The starting design is a 93-residue minibinder that rests helices 1 and 4 against its target, a DUF3572 family protein from Rhodospirillales. Nothing here is measured in a lab: structures and outcomes alike are computed.

Starting design: SKDLLIIDLKQLFRWFIHMKKQSGSKDKSLDALEELFKKIIDEVDDMDEDEILKKFYELIDFIKKLIDKTEDELAIRVFKWMYRFMKVLFKNN

Target: MKQEQAETLALQALSFLVEDEDRLDRFLALSGLDQNDLRDRIADPAFLGGVLDHILGHEPDLLDFAAAADIDPTVVLRARATLPGVNPDW

Computed backbone of the complex, before any changes:
């Protein structure tokens, strides 16, 4: 998987989070971000890796996202591996 | 800033192209949105920040119209992903 493909998947994951107010609030709280910060962050590959880390760290969101995106959940793990930033398991 | 908005636009376009390919749909509405993206991308270097933001609103409005007019469910799924994300990002906060 190329980095551009992983970045587009992370954008889709962020779109999934923003659709549900509770999911978005949880992401923002855990990330220490305001909703207004998102627009400035979506071009940053490290931020996008962090979005996938959030999804990977919460199995209900991971399974719901994978179903909504019509992908195998393991695709999310492969996408995370191509993006920069600190993985929580590292 | 203007540079960040141009980067955002190109990022959203790449995401759209990926979803269009993944959808498997050949519906003309997908081509229409692709052409609008390309037109705006070709012109953004000559725009200031406010003009670029207006183009994002134009994209959002156009996607909403496509959702209402398009019968192909695969294309509608793509438009809904784009619409809800862009509406949140560019809500003028």
């Amino acid at each position: 998987m190329k980095q551009e493909q992983a970045e587009t998947l992370a954008l889709q994951a962020l779109s999934f989070l923003v659709e549900d107010e509770d999911r978005l609030d949880r992401f923002l709280a855990l990330s220490g971000l305001d909703q207004n910060d998102l627009r400035d962050r979506i071009a940053d590959p490290a931020f996008l890796g962090g979005v996938l880390d959030h999804i990977l760290g919460h199995e209900p969101d991971l399974l719901d996202f994978a179903a909504a995106a019509d992908i195998d959940p393991t695709v999310v793990l492969r996408a995370r591996a191509t993006l920069p930033g600190v993985n929580p398991d590292w | 800033s203007k540079d960040l908005l141009i980067i955002d636009l190109k990022q959203l376009f790449r995401w759209f192209i990926h979803m269009k390919k993944q959808s498997g749909s050949k519906d003309k509405s997908l081509d229409a949105l692709e052409e609008l993206f390309k037109k705006i991308i070709d012109e953004v270097d000559d725009m200031d920040e406010d003009e670029i933001l207006k183009k994002f609103y134009e994209l959002i409005d156009f996607i909403k119209k496509l959702i209402d007019k398009t019968e192909d469910e695969l294309a509608i799924r793509v438009f809904k992903w784009m619409y809800r994300f862009m509406k949140v990002l560019f809500k003028n906060n």

From helix 1, Gln11 and Trp15 cover target Leu11, while Asp8 and Leu12 meet target Ile42. From helix 4, Trp81, Phe85, Val88 and Leu89 lie along a largely nonpolar surface. Each trial mutates the template, meaning the best binder design so far.

## Trial 1: Leu5

Problem: Does Leu5→Met, in helix 1, leave binding intact?

Solution: No, it is predicted to impair binding severely. Leu5 only grazes target Arg39, yet the methionine variant cannot be placed reliably on the target. So slight a contact does not explain the loss.

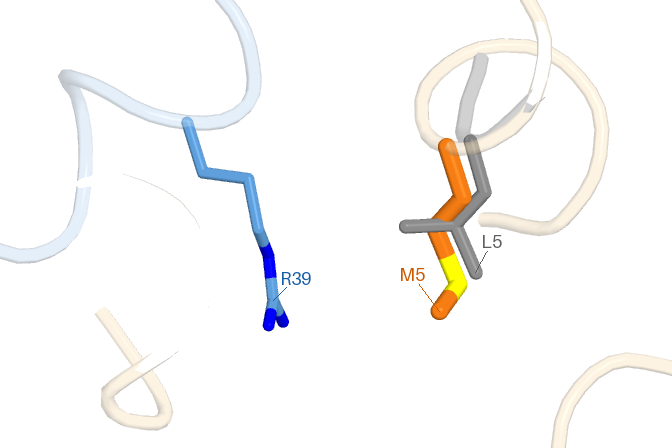
Leu5→Met beside target Arg39, overlaid on the template's pose, with the old side chain gray, the new one orange and target residues blue. In every panel, a dashed line is a polar contact in that particular model; the discussion ignores those that don't recur across predictions.

## Trial 2: Arg77

Problem: Explain whether Arg77→Gly, in helix 4, gains or loses affinity compared with the template.

Solution: It loses a great deal of predicted affinity. Arg77 hydrogen-bonds to the backbone of target Ala68, and the variant has no dependable binding mode. Glycine lacks a side chain to make that bond and may also loosen the helix.

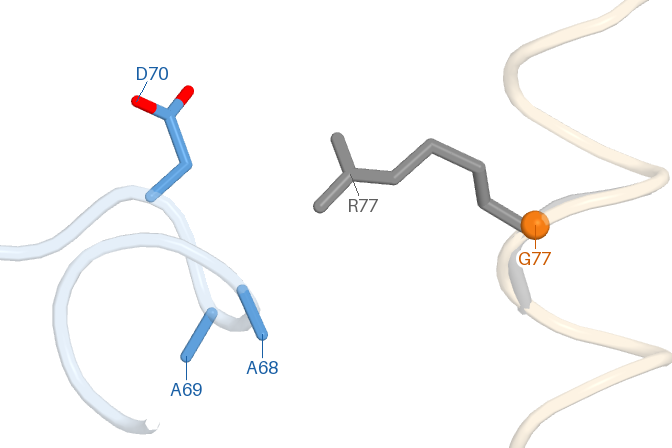
Arg77→Gly, overlaid on the template's pose, near target Ala68, Ala69 and Asp70.

## Trial 3: Arg84

Problem: Is Arg84→Val, in helix 4, likely to harm binding?

Solution: Yes, it is predicted to be very harmful. Arg84 forms a salt bridge with target Glu19, whereas the variant's placement is uncertain. Losing the charge pair is a plausible cause, and valine also suits helices poorly.

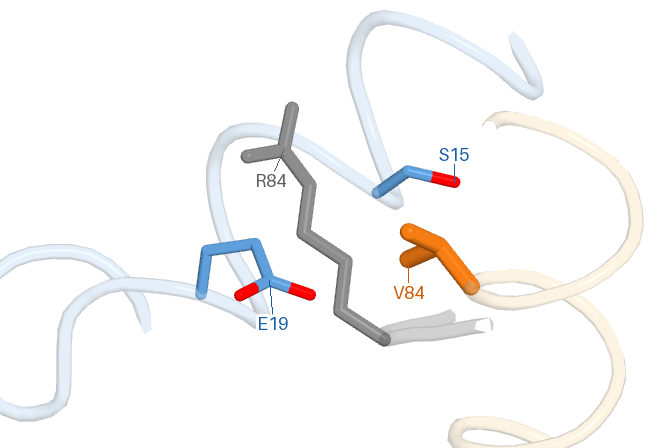
Arg84→Val with target Ser15 and Glu19.

## Trial 4: Arg77

Problem: Say whether Arg77→Leu compromises binding.

Solution: Yes, predicted binding is compromised, and no clear pose emerges. Leucine favors helices, which may be why it costs less than glycine, but its side chain cannot hydrogen-bond to target Ala68 either.

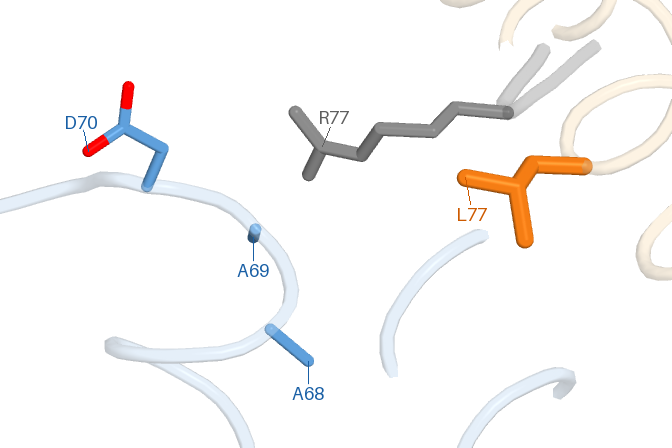
Arg77→Leu with target Ala68, Ala69 and Asp70.

## Trial 5: Phe90

Problem: Is the Phe90→Leu variant, altered in helix 4, going to bind worse?

Solution: Yes, it is expected to bind far worse. Phe90 lies against target Arg39, and a flat aromatic ring may suit arginine better than leucine does. The variant's own contacts are too uncertain to confirm this.

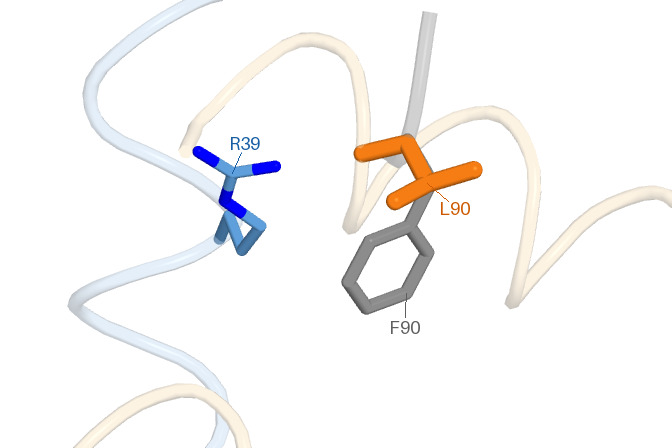
Phe90→Leu, overlaid on the template's pose, beside target Arg39.

## Trial 6: Arg14 and Gln22

Problem: Do Arg14→Leu and Gln22→Arg, both in helix 1, make a weaker binder?

Solution: Yes, a much weaker one, as modelled. In the template, Arg14 brushes target Glu4 and Thr8, and Gln22 hydrogen-bonds to the backbone of target Ala69. The variant finds no convincing fit, and either mutation or both could be responsible.

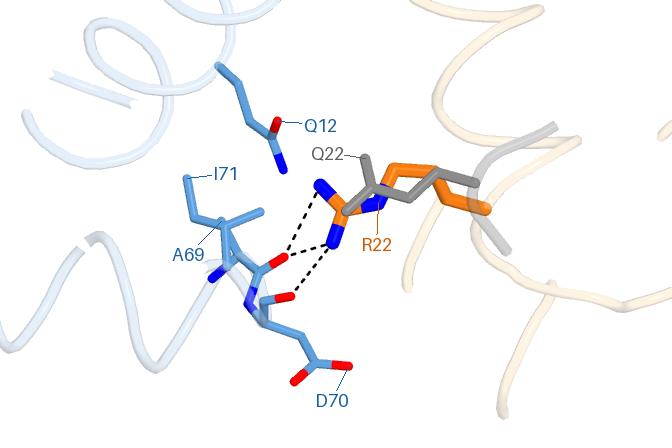
Gln22→Arg with target Gln12, Ala69, Asp70 and Ile71.

## Trial 7: Arg84

Problem: Does Arg84→Lys leave binding intact?

Solution: No, it impairs predicted binding, though less than valine does. The pose is again unresolved. Lysine keeps the positive charge but may lack arginine's reach and geometry for pairing with target Glu19. The starting design remains the template.

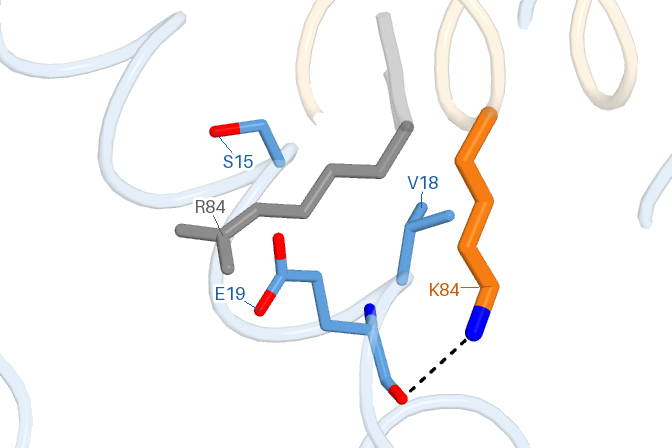
Arg84→Lys with target Ser15, Val18 and Glu19.

## Trial 8: Gln11

Problem: Explain whether Gln11→Lys, in helix 1, gains or loses affinity.

Solution: It gains greatly in predicted affinity, and the variant becomes the template. Gln11 touches target Leu11 and hydrogen-bonds to the backbone of target Ile42. Lysine keeps that bond, adds packing and a backbone hydrogen bond at target Ala43, and forms a salt bridge with target Glu7. Its charged tip seems well matched to this cluster of oxygens. Binder Arg14 also gains a salt bridge with target Glu4.

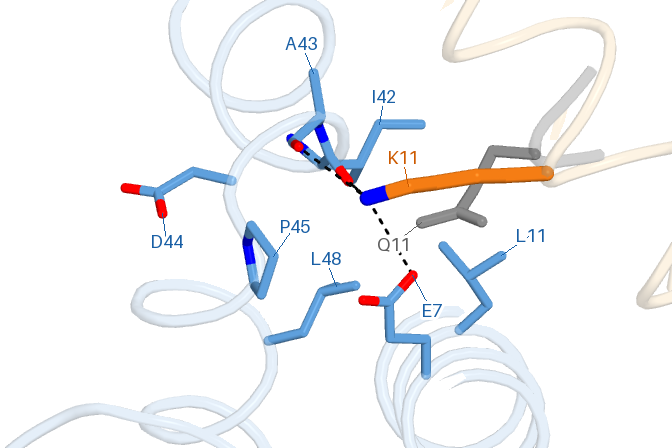
Gln11→Lys with target residues including Glu7, Leu11, Ile42 and Ala43.

## Trial 9: Trp15

Problem: Is Trp15→Leu, in helix 1, likely to harm binding?

Solution: No, it is predicted to help, and it is carried forward. Tryptophan spans target Thr8, Leu11, Gln12 and Ser15, while leucine touches only Leu11 and Gln12. The smaller side chain may let its neighbors settle: binder Lys11 now meets target Leu11, and target Gln12 gains a hydrogen bond with binder His18 and contact with binder Met19. Binder Trp81 loses its packing against target Ser15.

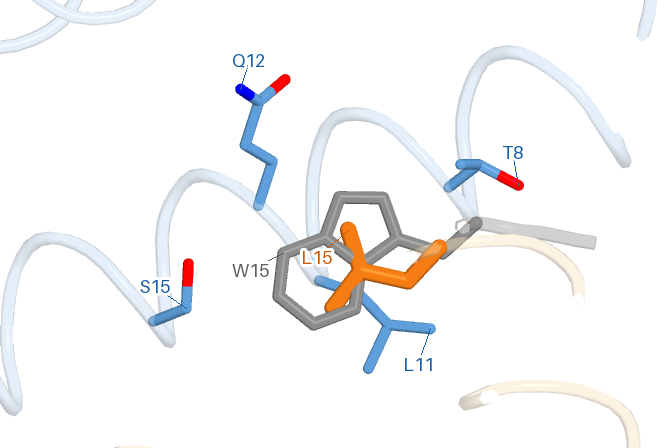
Trp15→Leu with target Thr8, Leu11, Gln12 and Ser15.

## Trial 10: Asp8 and Trp81

Problem: Say whether Asp8→Ile in helix 1, together with Trp81→Lys in helix 4, compromises binding.

Solution: It doesn't; the pair strengthens predicted binding and joins the template. Ile8 keeps aspartate's contact with target Ile42 and adds Arg39, plausibly a better nonpolar fit. Trp81 covers target Gln12, Phe16, Glu19 and Ala68, whereas lysine merely skims Ser15 and Glu19.

Elsewhere, binder Leu4 reaches target Ala43 and binder Leu89 reaches target Arg39, while binder Met19 and Arg77 release target Gln12 and Ala68, respectively. Neither mutation can be credited alone.

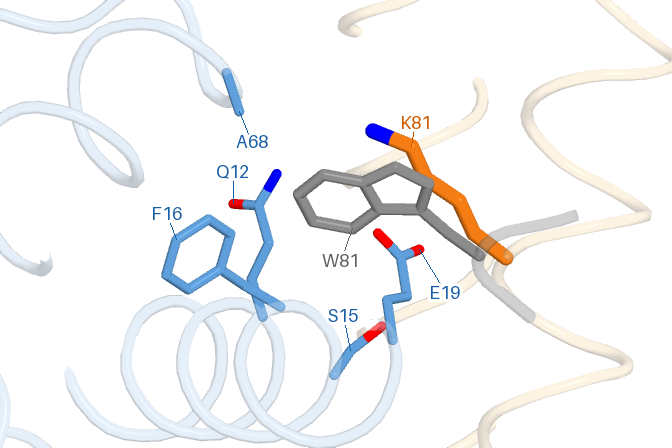
Trp81→Lys with target Gln12, Ser15, Phe16, Glu19 and Ala68.

## Trial 11: His18 and Arg84

Problem: Is a variant with His18→Ala in helix 1 and Arg84→Lys in helix 4 going to bind worse?

Solution: No, it is expected to bind about equally, so the template stays. Alanine gives up histidine's hydrogen bond to target Gln12 and most contact with Thr8. Lys84 rests on target Val18 and Glu19, and binder Gln22 shifts its backbone partner from target Ala69 to Ala68. These effects may cancel. Arg84 hardly reaches Glu19 in this template, so replacing it may also matter less than in trial 7.

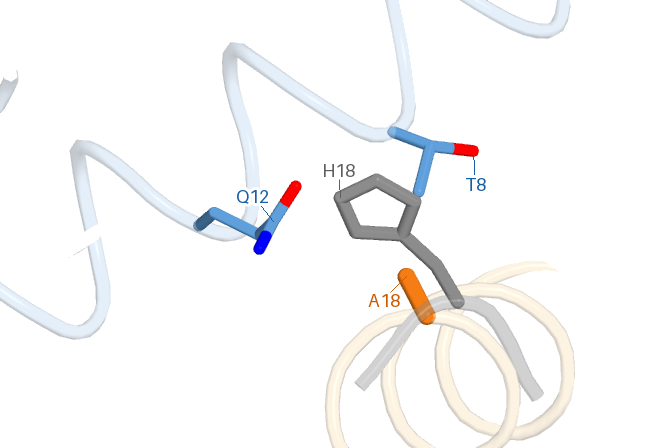
His18→Ala with target Thr8 and Gln12.

## Trial 12: Leu15

Problem: Does Leu15→Lys make this a weaker binder?

Solution: Yes, it is predicted to be far weaker. Lysine still touches target Leu11 and Gln12 and even hydrogen-bonds to Gln12, though binder Gln22 loses its own bond to that residue. The likely cost is burying an unpaired charge beside a nonpolar side chain.

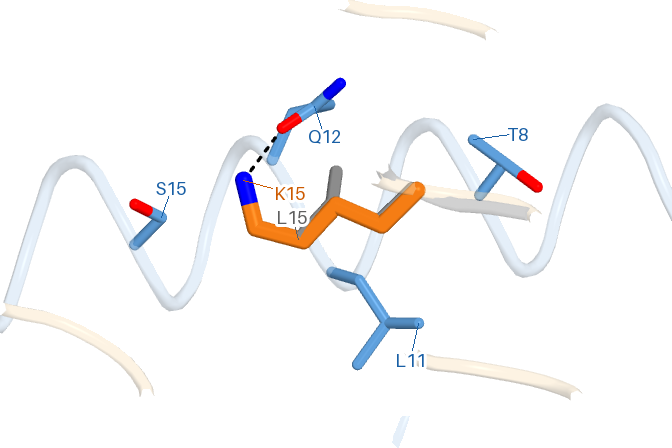
Leu15→Lys with target Thr8, Leu11, Gln12 and Ser15.

## Trial 13: Leu4

Problem: Does Leu4→Tyr, early in helix 1, leave binding intact?

Solution: Yes, predicted binding is essentially untouched, and the template is kept. Leucine contacts target Asp40 and Ala43, and tyrosine only Asp40. This edge of the interface appears to tolerate a ring without rewarding it.

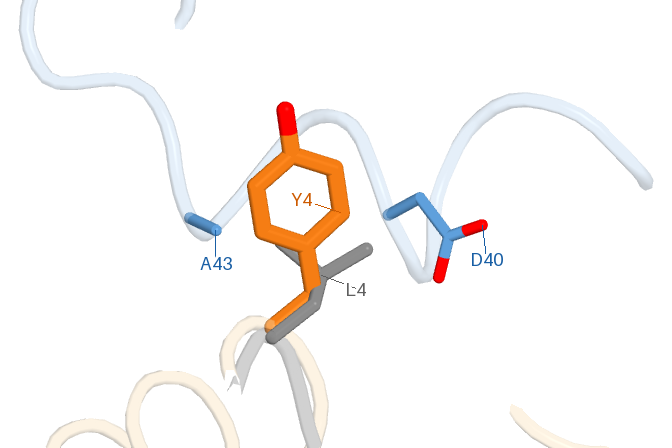
Leu4→Tyr with target Asp40 and Ala43.

## Trial 14: Ile8 and Arg84

Problem: Explain whether combining Ile8→Ala and Arg84→Ile gains or loses affinity.

Solution: Neither; computed affinity is about the same, and the pair is not adopted. Ala8 keeps target Ile42 but loses Arg39, while Ile84 makes fuller contact with target Glu19. Binder Leu5 gains contact with target Arg39 as binder Leu89 loses it, and binder Leu4 leaves target Ala43. Both positions may be tolerant here, or the mutations may offset each other.

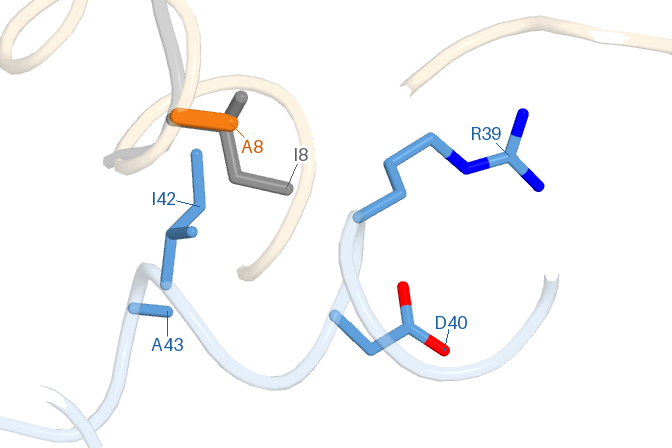
Ile8→Ala with target Arg39, Asp40, Ile42 and Ala43.

## Trial 15: Phe85

Problem: Is Phe85→His, in helix 4, likely to harm binding?

Solution: Yes, the predicted harm is large. Phenylalanine sits against target Leu11, Leu14, Ser15 and Val18. Histidine retains all but Val18, yet its smaller, polar ring probably suits this greasy patch poorly.

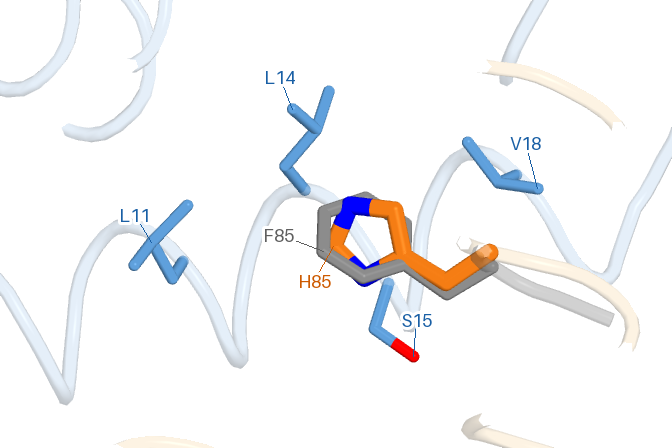
Phe85→His with target Leu11, Leu14, Ser15 and Val18.

## Trial 16: Lys11

Problem: Say whether Lys11→Val compromises binding.

Solution: Yes, modelled binding is compromised. Valine touches target Leu11 and Ile42 but forfeits the salt bridge to Glu7 and the backbone hydrogen bonds. Binder Leu12 gains target Ile42, while binder Leu4 and Phe85 lose target Ala43 and Leu11, respectively. As with glutamine, the missing positive tip seems to matter.

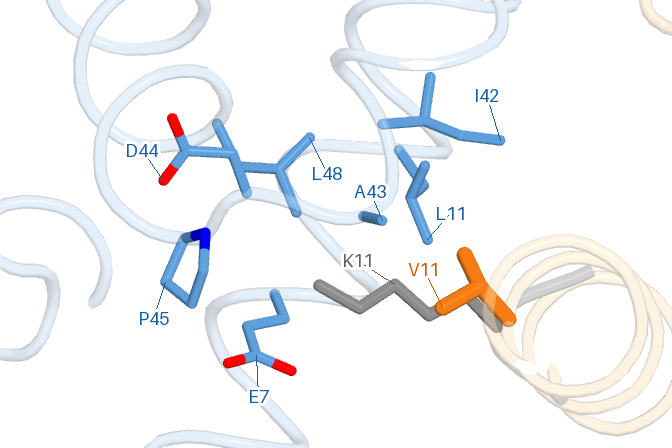
Lys11→Val with target residues including Glu7, Leu11, Ile42 and Ala43.

## What the target favors

The best design comes from trial 10 and carries Asp8→Ile, Gln11→Lys, Trp15→Leu and Trp81→Lys. It is predicted to bind far better than the start, with a confidently modelled interface.

Final design: SKDLLIIILKKLFRLFIHMKKQSGSKDKSLDALEELFKKIIDEVDDMDEDEILKKFYELIDFIKKLIDKTEDELAIRVFKKMYRFMKVLFKNN

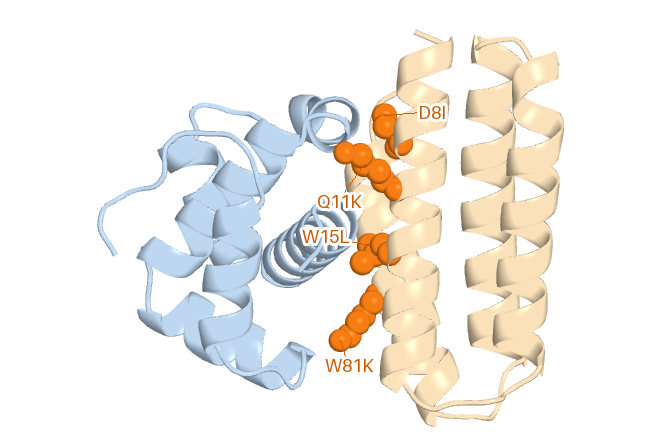
The final complex, with the target pale blue, the binder pale orange and side chains that differ from the start as orange spheres.

On binder helix 1, the predictions favor lysine at position 11, linking target Glu7 to the backbone of Ile42 and Ala43, and a medium nonpolar side chain such as leucine at 15. Binder Arg14, His18 and Gln22 add polar contacts, though none is tested alone. On helix 4, they favor phenylalanine at 85 for the target's nonpolar patch and at 90 against target Arg39, with binder Val88 and Leu89 packing between them.

Binder position 4 accepts leucine or tyrosine, while the case for a nonpolar residue at 8 and lysine at 81 rests on paired mutations. Arg77 and Arg84 matter in the starting design but make little contact in the final one. The predictions argue against lysine at 15, a polar ring at 85, uncharged replacements at 11 and, at least in the starting design, leucine at 90 or methionine at 5.